Engineer: The target is a bacterial DUF302 domain-containing protein.

Target sequence: MALNLGISRTVKLDFDDAVARVKEVFKENGFGAITEMDVKKILKEKIGADFKKYTILGMCNPKIAMEAISVSDDIGLLLPCNVCVYENKNGEIVVSAINPETLLGLVDIKEMNEKASIVKEKIIKSIDNI

Starting nanobody: QVQLAESGGGLVQAGGSLRLSCAASGRISDFVGMGWFRQAPGKERDFVAGILLFKGRTYYADSVKGRFTITRDNYKNTLYLQMDSLKPEDTAVYYCKGIKNVNSRGDILNVWGQGTLVTVSS

All structures and changes in binding here are predictions, not measurements.

The first round edits binder Ile51, numbered sequentially along the chain, a CDR2 residue that grazes target Leu106. Say we engineer I51E into the binder. Gain, loss, or no real change in binding?

Analyst: No real change is predicted. Glu51 also only grazes that leucine, so it probably contributes little to the interface. The starting design remains the reference, our best so far.

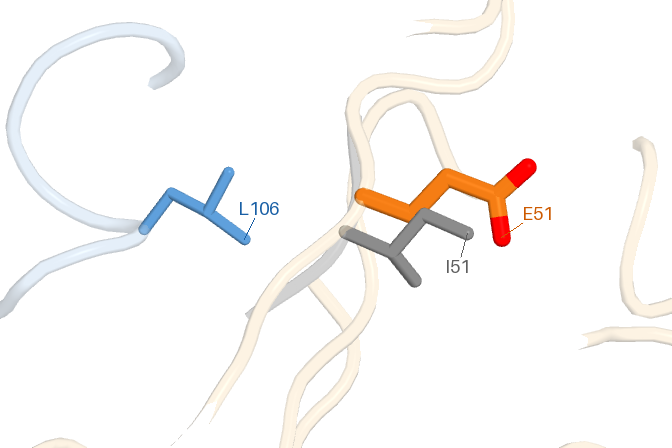
I51E beside target Leu106, with the old side chain gray, the new one orange and target residues blue. Each close-up shows one of several predicted models, with close polar atoms joined by dashes; the discussion ignores those that don't recur across predictions.

Engineer: In CDR2, Arg57 brushes target Leu77, and in CDR3, Ile99 rests on target Thr102 and Gly105. After R57L+I99N, does the binder attach better?

Analyst: Yes, it is predicted to attach better, and this becomes the reference. Leu57 settles against target Leu77, while binder Asn99 hydrogen-bonds to the backbone of target Thr102 and contacts Thr102 and Leu106. The hydrophobic pairing, the new hydrogen bond or both could be responsible.

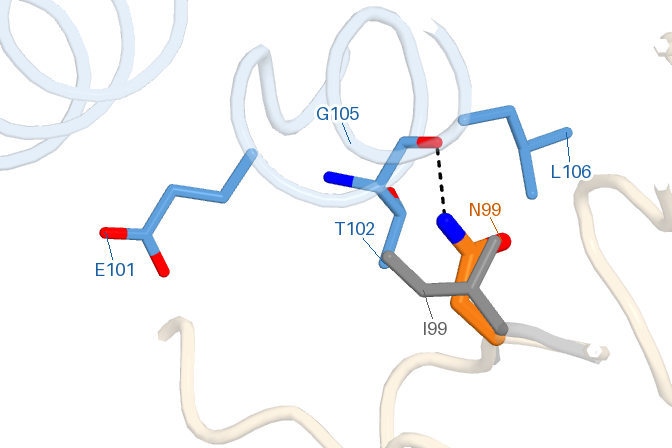
I99N with target Glu101, Thr102, Gly105 and Leu106.

Engineer: Val32 in CDR1 touches target Thr102, Leu52 in CDR2 touches target Leu103, and Ser104 in CDR3 lies against target Ser8, sharing a backbone hydrogen bond. How would V32M+L52Y+S104A change the interaction?

Analyst: It would be expected to weaken it. Met32 adds target Leu5 and Leu103, Tyr52 bonds to that Leu103's backbone and reaches target Leu106, and Ala104 keeps the backbone bond. Binder Phe37 and Asn99 lose contact with Leu106, but no single edit can be blamed.

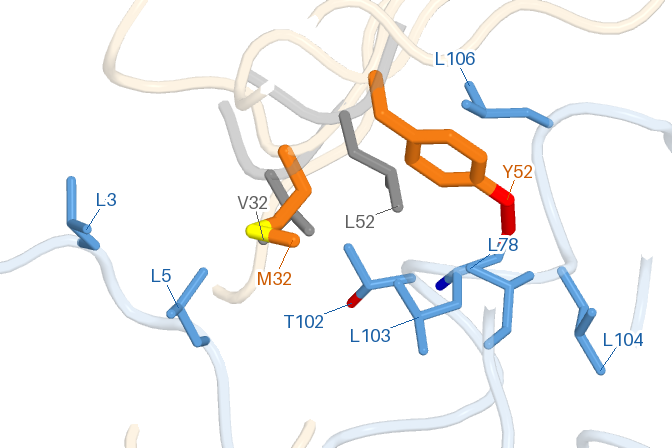
L52Y and V32M near target Leu5, Leu78, Thr102, Leu103 and Leu106.

Engineer: Gly33 in CDR1 hardly reaches target Leu106, and Phe54 in CDR2 leans on target Leu103. Say we introduce G33S+F54L. Gain, loss, or no real change?

Analyst: A predicted loss. Ser33 bonds to the backbone of target Thr102 and touches Leu106, while binder Asn99 gives up those same interactions. Leu54 meets target Leu5 instead of Leu103. The serine may merely displace an existing partner, and losing the aromatic ring may also cost something.

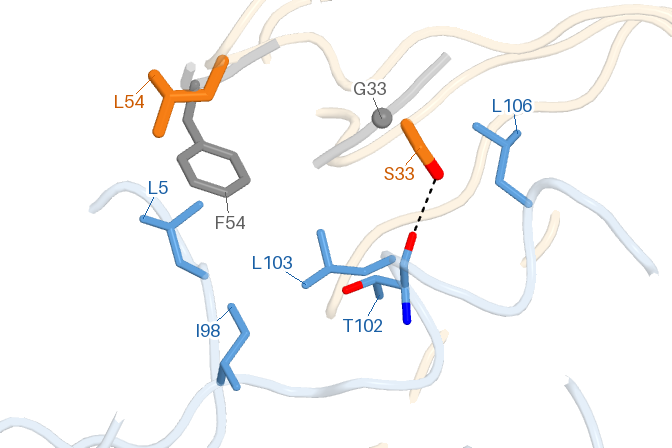
F54L and G33S with target Leu5, Ile98, Thr102, Leu103 and Leu106.

Engineer: Back to binder Val32, against target Thr102. Does V32M alone make the binder attach better?

Analyst: No, it is predicted to attach far less well. No reliable bound arrangement emerges, so there are no new contacts to explain why. Methionine may therefore have contributed to the earlier loss with V32M+L52Y+S104A.

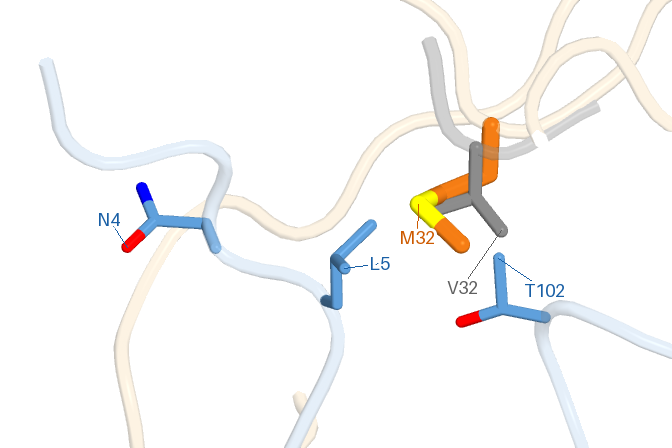
V32M with target Asn4, Leu5 and Thr102.

Engineer: In CDR3, Asn99 bonds to target Thr102 and touches Leu106, Ser104 pairs with target Ser8, and Ile108 touches target Thr102. How would N99V+S104P+I108V change the interaction?

Analyst: It would weaken it greatly in the prediction, which cannot place the binder with confidence. Valine cannot make asparagine's side-chain hydrogen bond, and proline restricts the loop backbone. Either might matter, but this round cannot separate the edits.

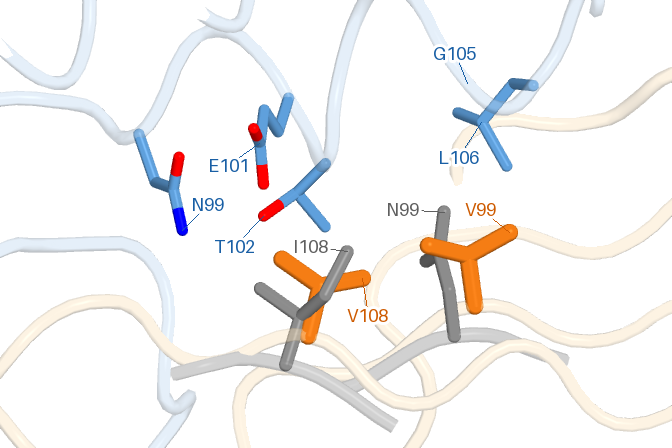
Binder edits N99V and I108V with target Asn99, Glu101, Thr102, Gly105 and Leu106.

Engineer: Binder Leu52 touches target Leu103, Lys55 in CDR2 has no steady partner, and binder Ile108 touches target Thr102. Say we make L52Y+K55I+I108V. Gain, loss, or no real change?

Analyst: A predicted gain, and all three edits enter the reference. Tyr52 spans target Leu78, Leu103 and Leu106 and hydrogen-bonds to the Leu103 backbone. Ile55 finds no lasting contact, and Val108 stays on target Thr102. Tyrosine plausibly suits a leucine patch with an accessible backbone group, although its effect is not isolated.

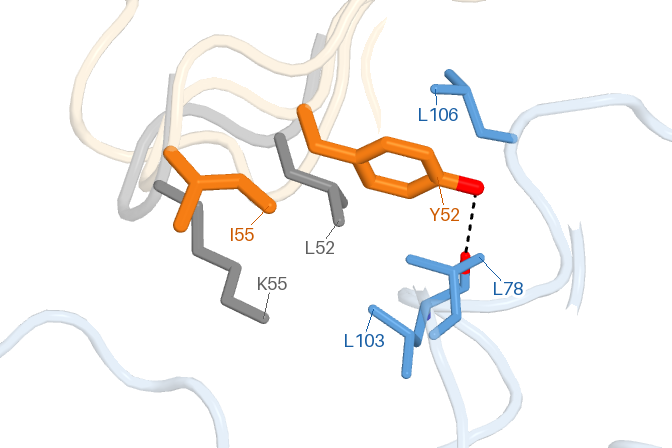
L52Y and K55I with target Leu78, Leu103 and Leu106.

Engineer: Binder Ser104 still shares a backbone hydrogen bond with target Ser8. After S104N, does the binder attach better?

Analyst: No, predicted binding is about as before, and the reference keeps serine. Asn104 makes the same bond, which uses main-chain atoms and so probably depends little on this swap.

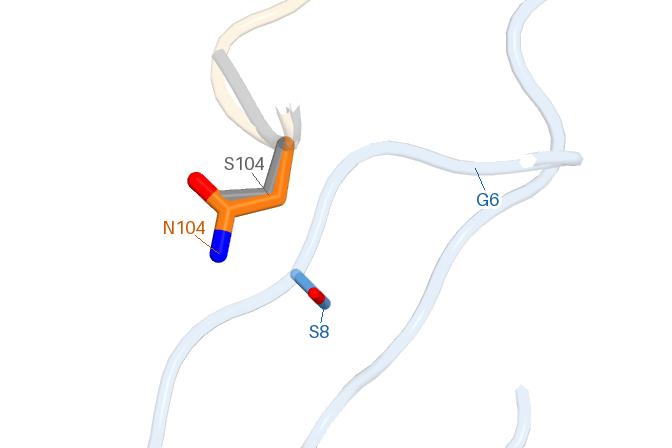
S104N with target Gly6 and Ser8.

Engineer: Binder Ile55 lacks a steady contact, while binder Asn99 and Ser104 bond to the backbones of target Thr102 and Ser8, respectively. How would I55L+N99V+S104P change the interaction?

Analyst: It would weaken the modelled binding. Leu55 remains unengaged and Pro104 preserves the backbone bond. Val99 touches target Thr102 and Leu106 but loses the hydrogen bond, and binder Asn101 no longer nestles against that threonine. Losing the polar contact is a plausible cause, though proline could contribute.

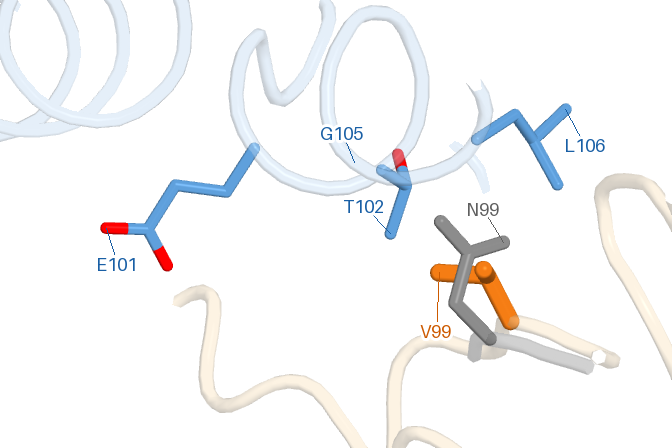
N99V with target Glu101, Thr102, Gly105 and Leu106.

Engineer: Gly50 in CDR2 only skims target Leu106. Say we put in G50D. Gain, loss, or no real change?

Analyst: A computed loss. Asp50 does press against the leucine, but a carboxylate beside a hydrophobic side chain probably sheds water without gaining a compensating partner.

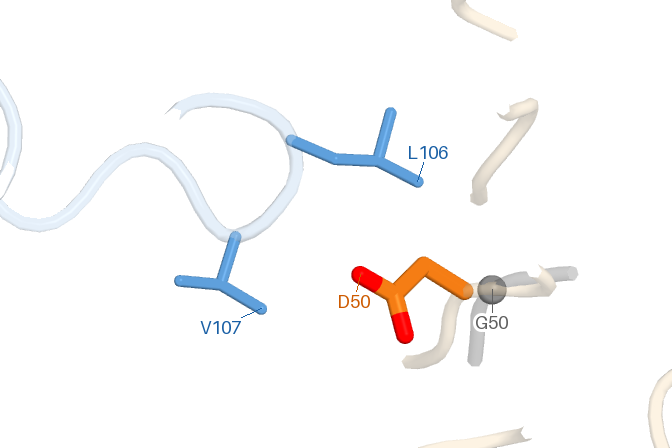
G50D with target Leu106 and Val107.

Engineer: Binder Tyr52 covers target Leu78, Leu103 and Leu106 and bonds to the Leu103 backbone. Arg105 in CDR3 brushes target Ile7 and Ile124. Does Y52F+R105E make the binder attach better?

Analyst: No, it is expected to attach far less well, with no dependable picture of the complex. Phenylalanine lacks the hydrogen-bonding hydroxyl. Glutamate might also be repelled by target Asp128, which forms a salt bridge with Arg105 in the starting design. Either edit could account for the drop.

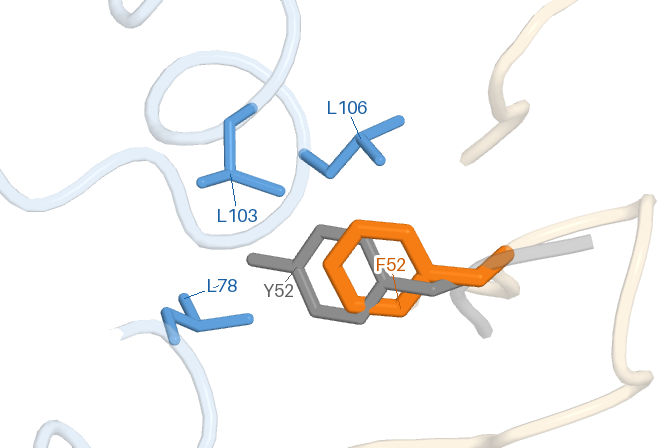
Y52F with target Leu78, Leu103 and Leu106.

Engineer: Binder Phe54 lies on target Leu5 and Leu103. Asn101 in CDR3 hydrogen-bonds to the backbones of target Asn4 and Leu5, and also to target Asn99 and Thr102. How would F54Y+N101E change the interaction?

Analyst: It would sharply weaken predicted binding, leaving the binder's placement uncertain. Glutamate cannot donate hydrogen bonds as the asparagine amide does, so it probably disrupts that network. A new hydroxyl among leucines may be unwelcome too.

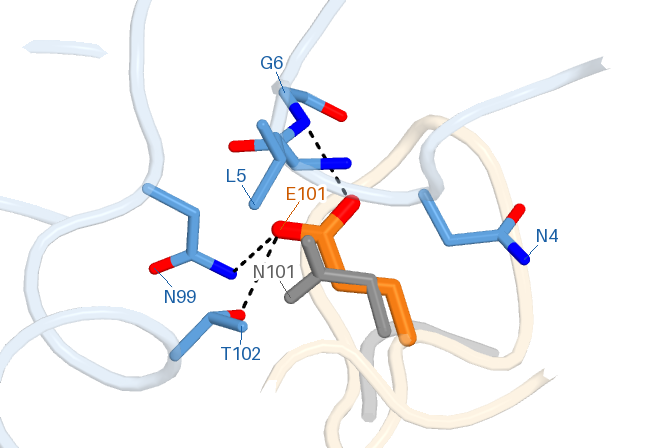
N101E with target Asn4, Leu5, Gly6, Asn99 and Thr102.

Engineer: Binder Val32 now touches target Leu5 and Thr102. Say we engineer in V32F. Gain, loss, or no real change?

Analyst: No real change is predicted, so valine stays. Phe32 adds target Ile98 and Leu103, but binder Phe54 loses that leucine and binder Asn101 loses its packing against target Asn99. These shifts may cancel. Since phenylalanine is tolerated, size alone cannot explain the methionine result.

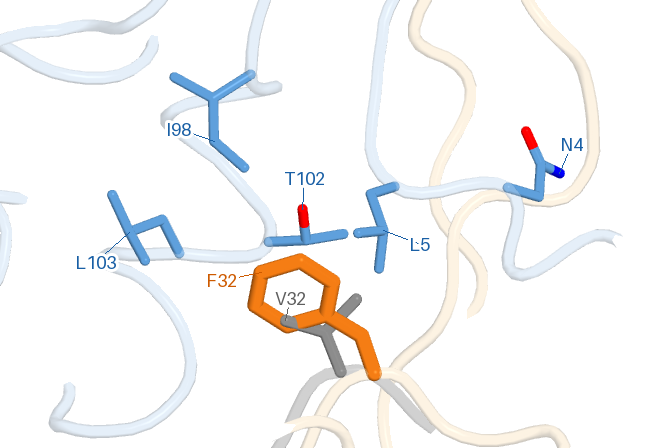
V32F with target Asn4, Leu5, Ile98, Thr102 and Leu103.

Engineer: Binder Gly50 still has only a glancing contact with target Leu106. After G50P, does the binder attach better?

Analyst: Yes, it attaches better in the prediction, and Pro50 joins the reference. Its ring meets target Leu106 and Val107. Binder Phe47 also gains target Ile109, and binder Lys97 bonds to the Leu106 backbone. A compact nonpolar ring probably fills space that glycine leaves empty, without the cost of aspartate's charge.

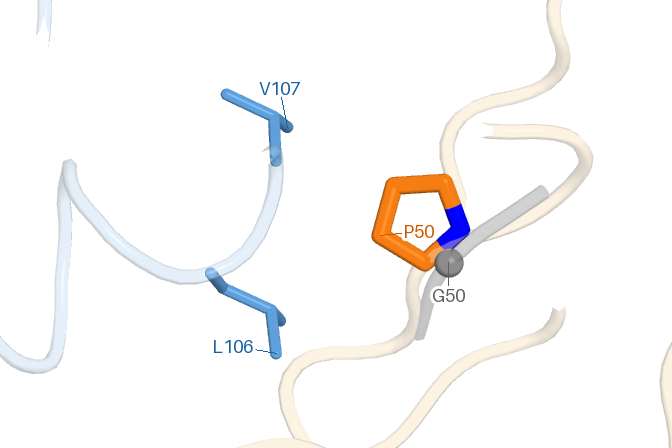
G50P with target Leu106 and Val107.

Engineer: Binder Pro50 sits on target Leu106 and Val107, Phe54 on target Leu5 and Leu103, and Ser104 pairs with target Ser8. How would P50Y+F54V+S104D change the interaction?

Analyst: It would be expected to weaken it greatly. Tyr50 keeps only target Leu106, Val54 scarcely reaches target Leu5, and Asp104 retains the backbone bond. The contacts that binder Phe47 and Lys97 just gained disappear. Poorer hydrophobic fit at positions 50 and 54 seems likely, though the added charge is not ruled out.

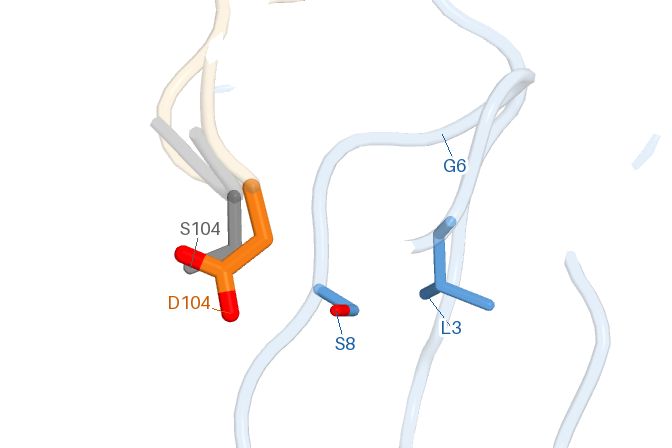
S104D with target Leu3, Gly6 and Ser8.

Engineer: Tyr59 in CDR2 hydrogen-bonds to target Ser72 and rests against Asp74. Say we make Y59I. Gain, loss, or no real change?

Analyst: A computed gain, giving a new reference. Ile59 contacts target Ser72 and Ile75. Binder Phe47, Leu57 and Val108 pick up target Val71, Leu78 and Glu101, respectively. The smaller branched side chain may let this face settle closer, outweighing the lost hydrogen bond.

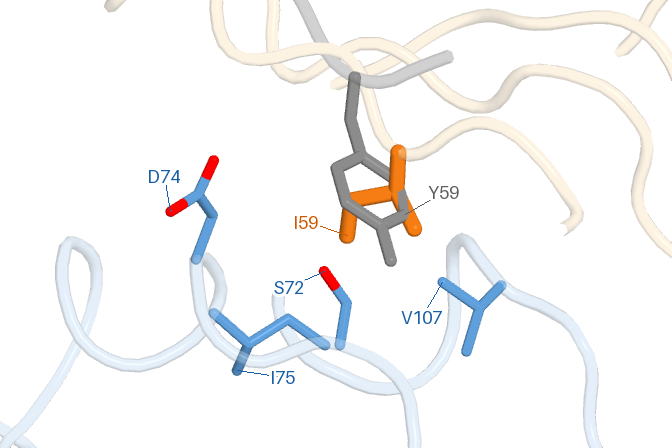
Y59I with target Ser72, Asp74, Ile75 and Val107.

Engineer: Binder Tyr52 covers its three target leucines and bonds to the Leu103 backbone, while binder Asn99 bonds to the backbone of target Thr102. Y52L+N99I restores both starting residues. Does the binder attach better?

Analyst: No, it is predicted to attach far less well. Leu52 touches only target Leu103, Ile99 touches target Thr102 and Gly105, and both hydrogen bonds vanish. Binder Phe54 also loses target Leu5 and Leu103. A new salt bridge from binder Lys65 to target Asp74 apparently cannot compensate. This supports the tyrosine and asparagine as a pair, without apportioning credit.

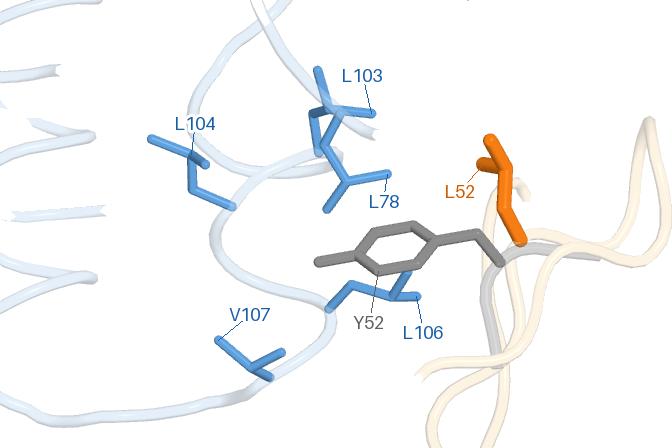
Y52L with target Leu78, Leu103, Leu104, Leu106 and Val107.

Engineer: Val102 in CDR3 has no steady target partner, and binder Ser104 keeps its backbone bond with target Ser8. How would V102T+S104A change the interaction?

Analyst: By the prediction, it likely wouldn't change it, and the reference stands. Thr102 in the binder stays unengaged and Ala104 keeps the bond, again suggesting that the serine side chain matters little.

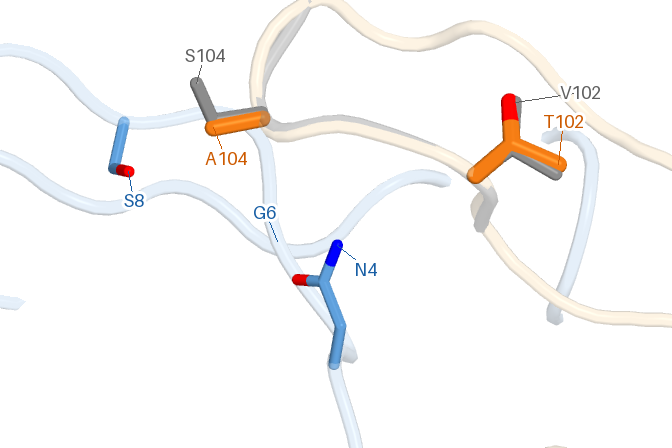
S104A and V102T with target Asn4, Gly6 and Ser8.

Engineer: Which design is best overall?

Analyst: The one carrying G50P+L52Y+K55I+R57L+Y59I+I99N+I108V. It is predicted to bind far better than the start, with a confidently modelled interface.

Final sequence: QVQLAESGGGLVQAGGSLRLSCAASGRISDFVGMGWFRQAPGKERDFVAPIYLFIGLTIYADSVKGRFTITRDNYKNTLYLQMDSLKPEDTAVYYCKGNKNVNSRGDVLNVWGQGTLVTVSS

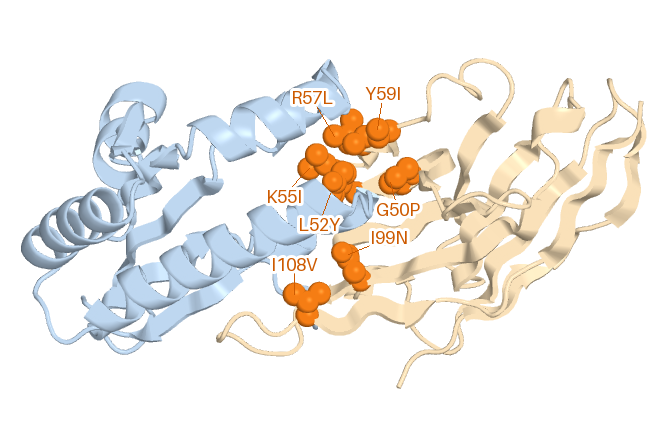
The whole final complex, with the target pale blue, the binder pale orange and side chains that differ from the start as orange spheres.

Engineer: What does this target want from a binder?

Analyst: The predictions favor a largely nonpolar CDR2 over the target's hydrophobic helical surface. That means compact Pro50 on target Leu106 and Val107, Leu57 on target Leu77 and Leu78, Ile59 on target Ile75, and aromatic Phe54 among target Leu3, Leu5 and Leu103. Framework Phe37 and Phe47 extend the coverage. Binder Ile55 reaches target Leu78 in the final model, though its own benefit is untested.

They also favor side chains that hydrogen-bond to the target's backbone: binder Tyr52 to Leu103, binder Asn99 to Thr102, binder Lys97 to Gly105 and Leu106, and binder Asn101 to Asn4 and Leu5. Binder Arg105 offers a positive charge to target Asp128. Binder position 104 bonds through its own backbone and tolerates serine, asparagine or alanine.

In the binder, the predictions argue directly against Met32 and Asp50. From combined edits only, they also discourage a bulky residue at 50, smaller ones at 54, aliphatic ones at 99, glutamate at 101 or 105, proline at 104, and removing the hydroxyl of Tyr52.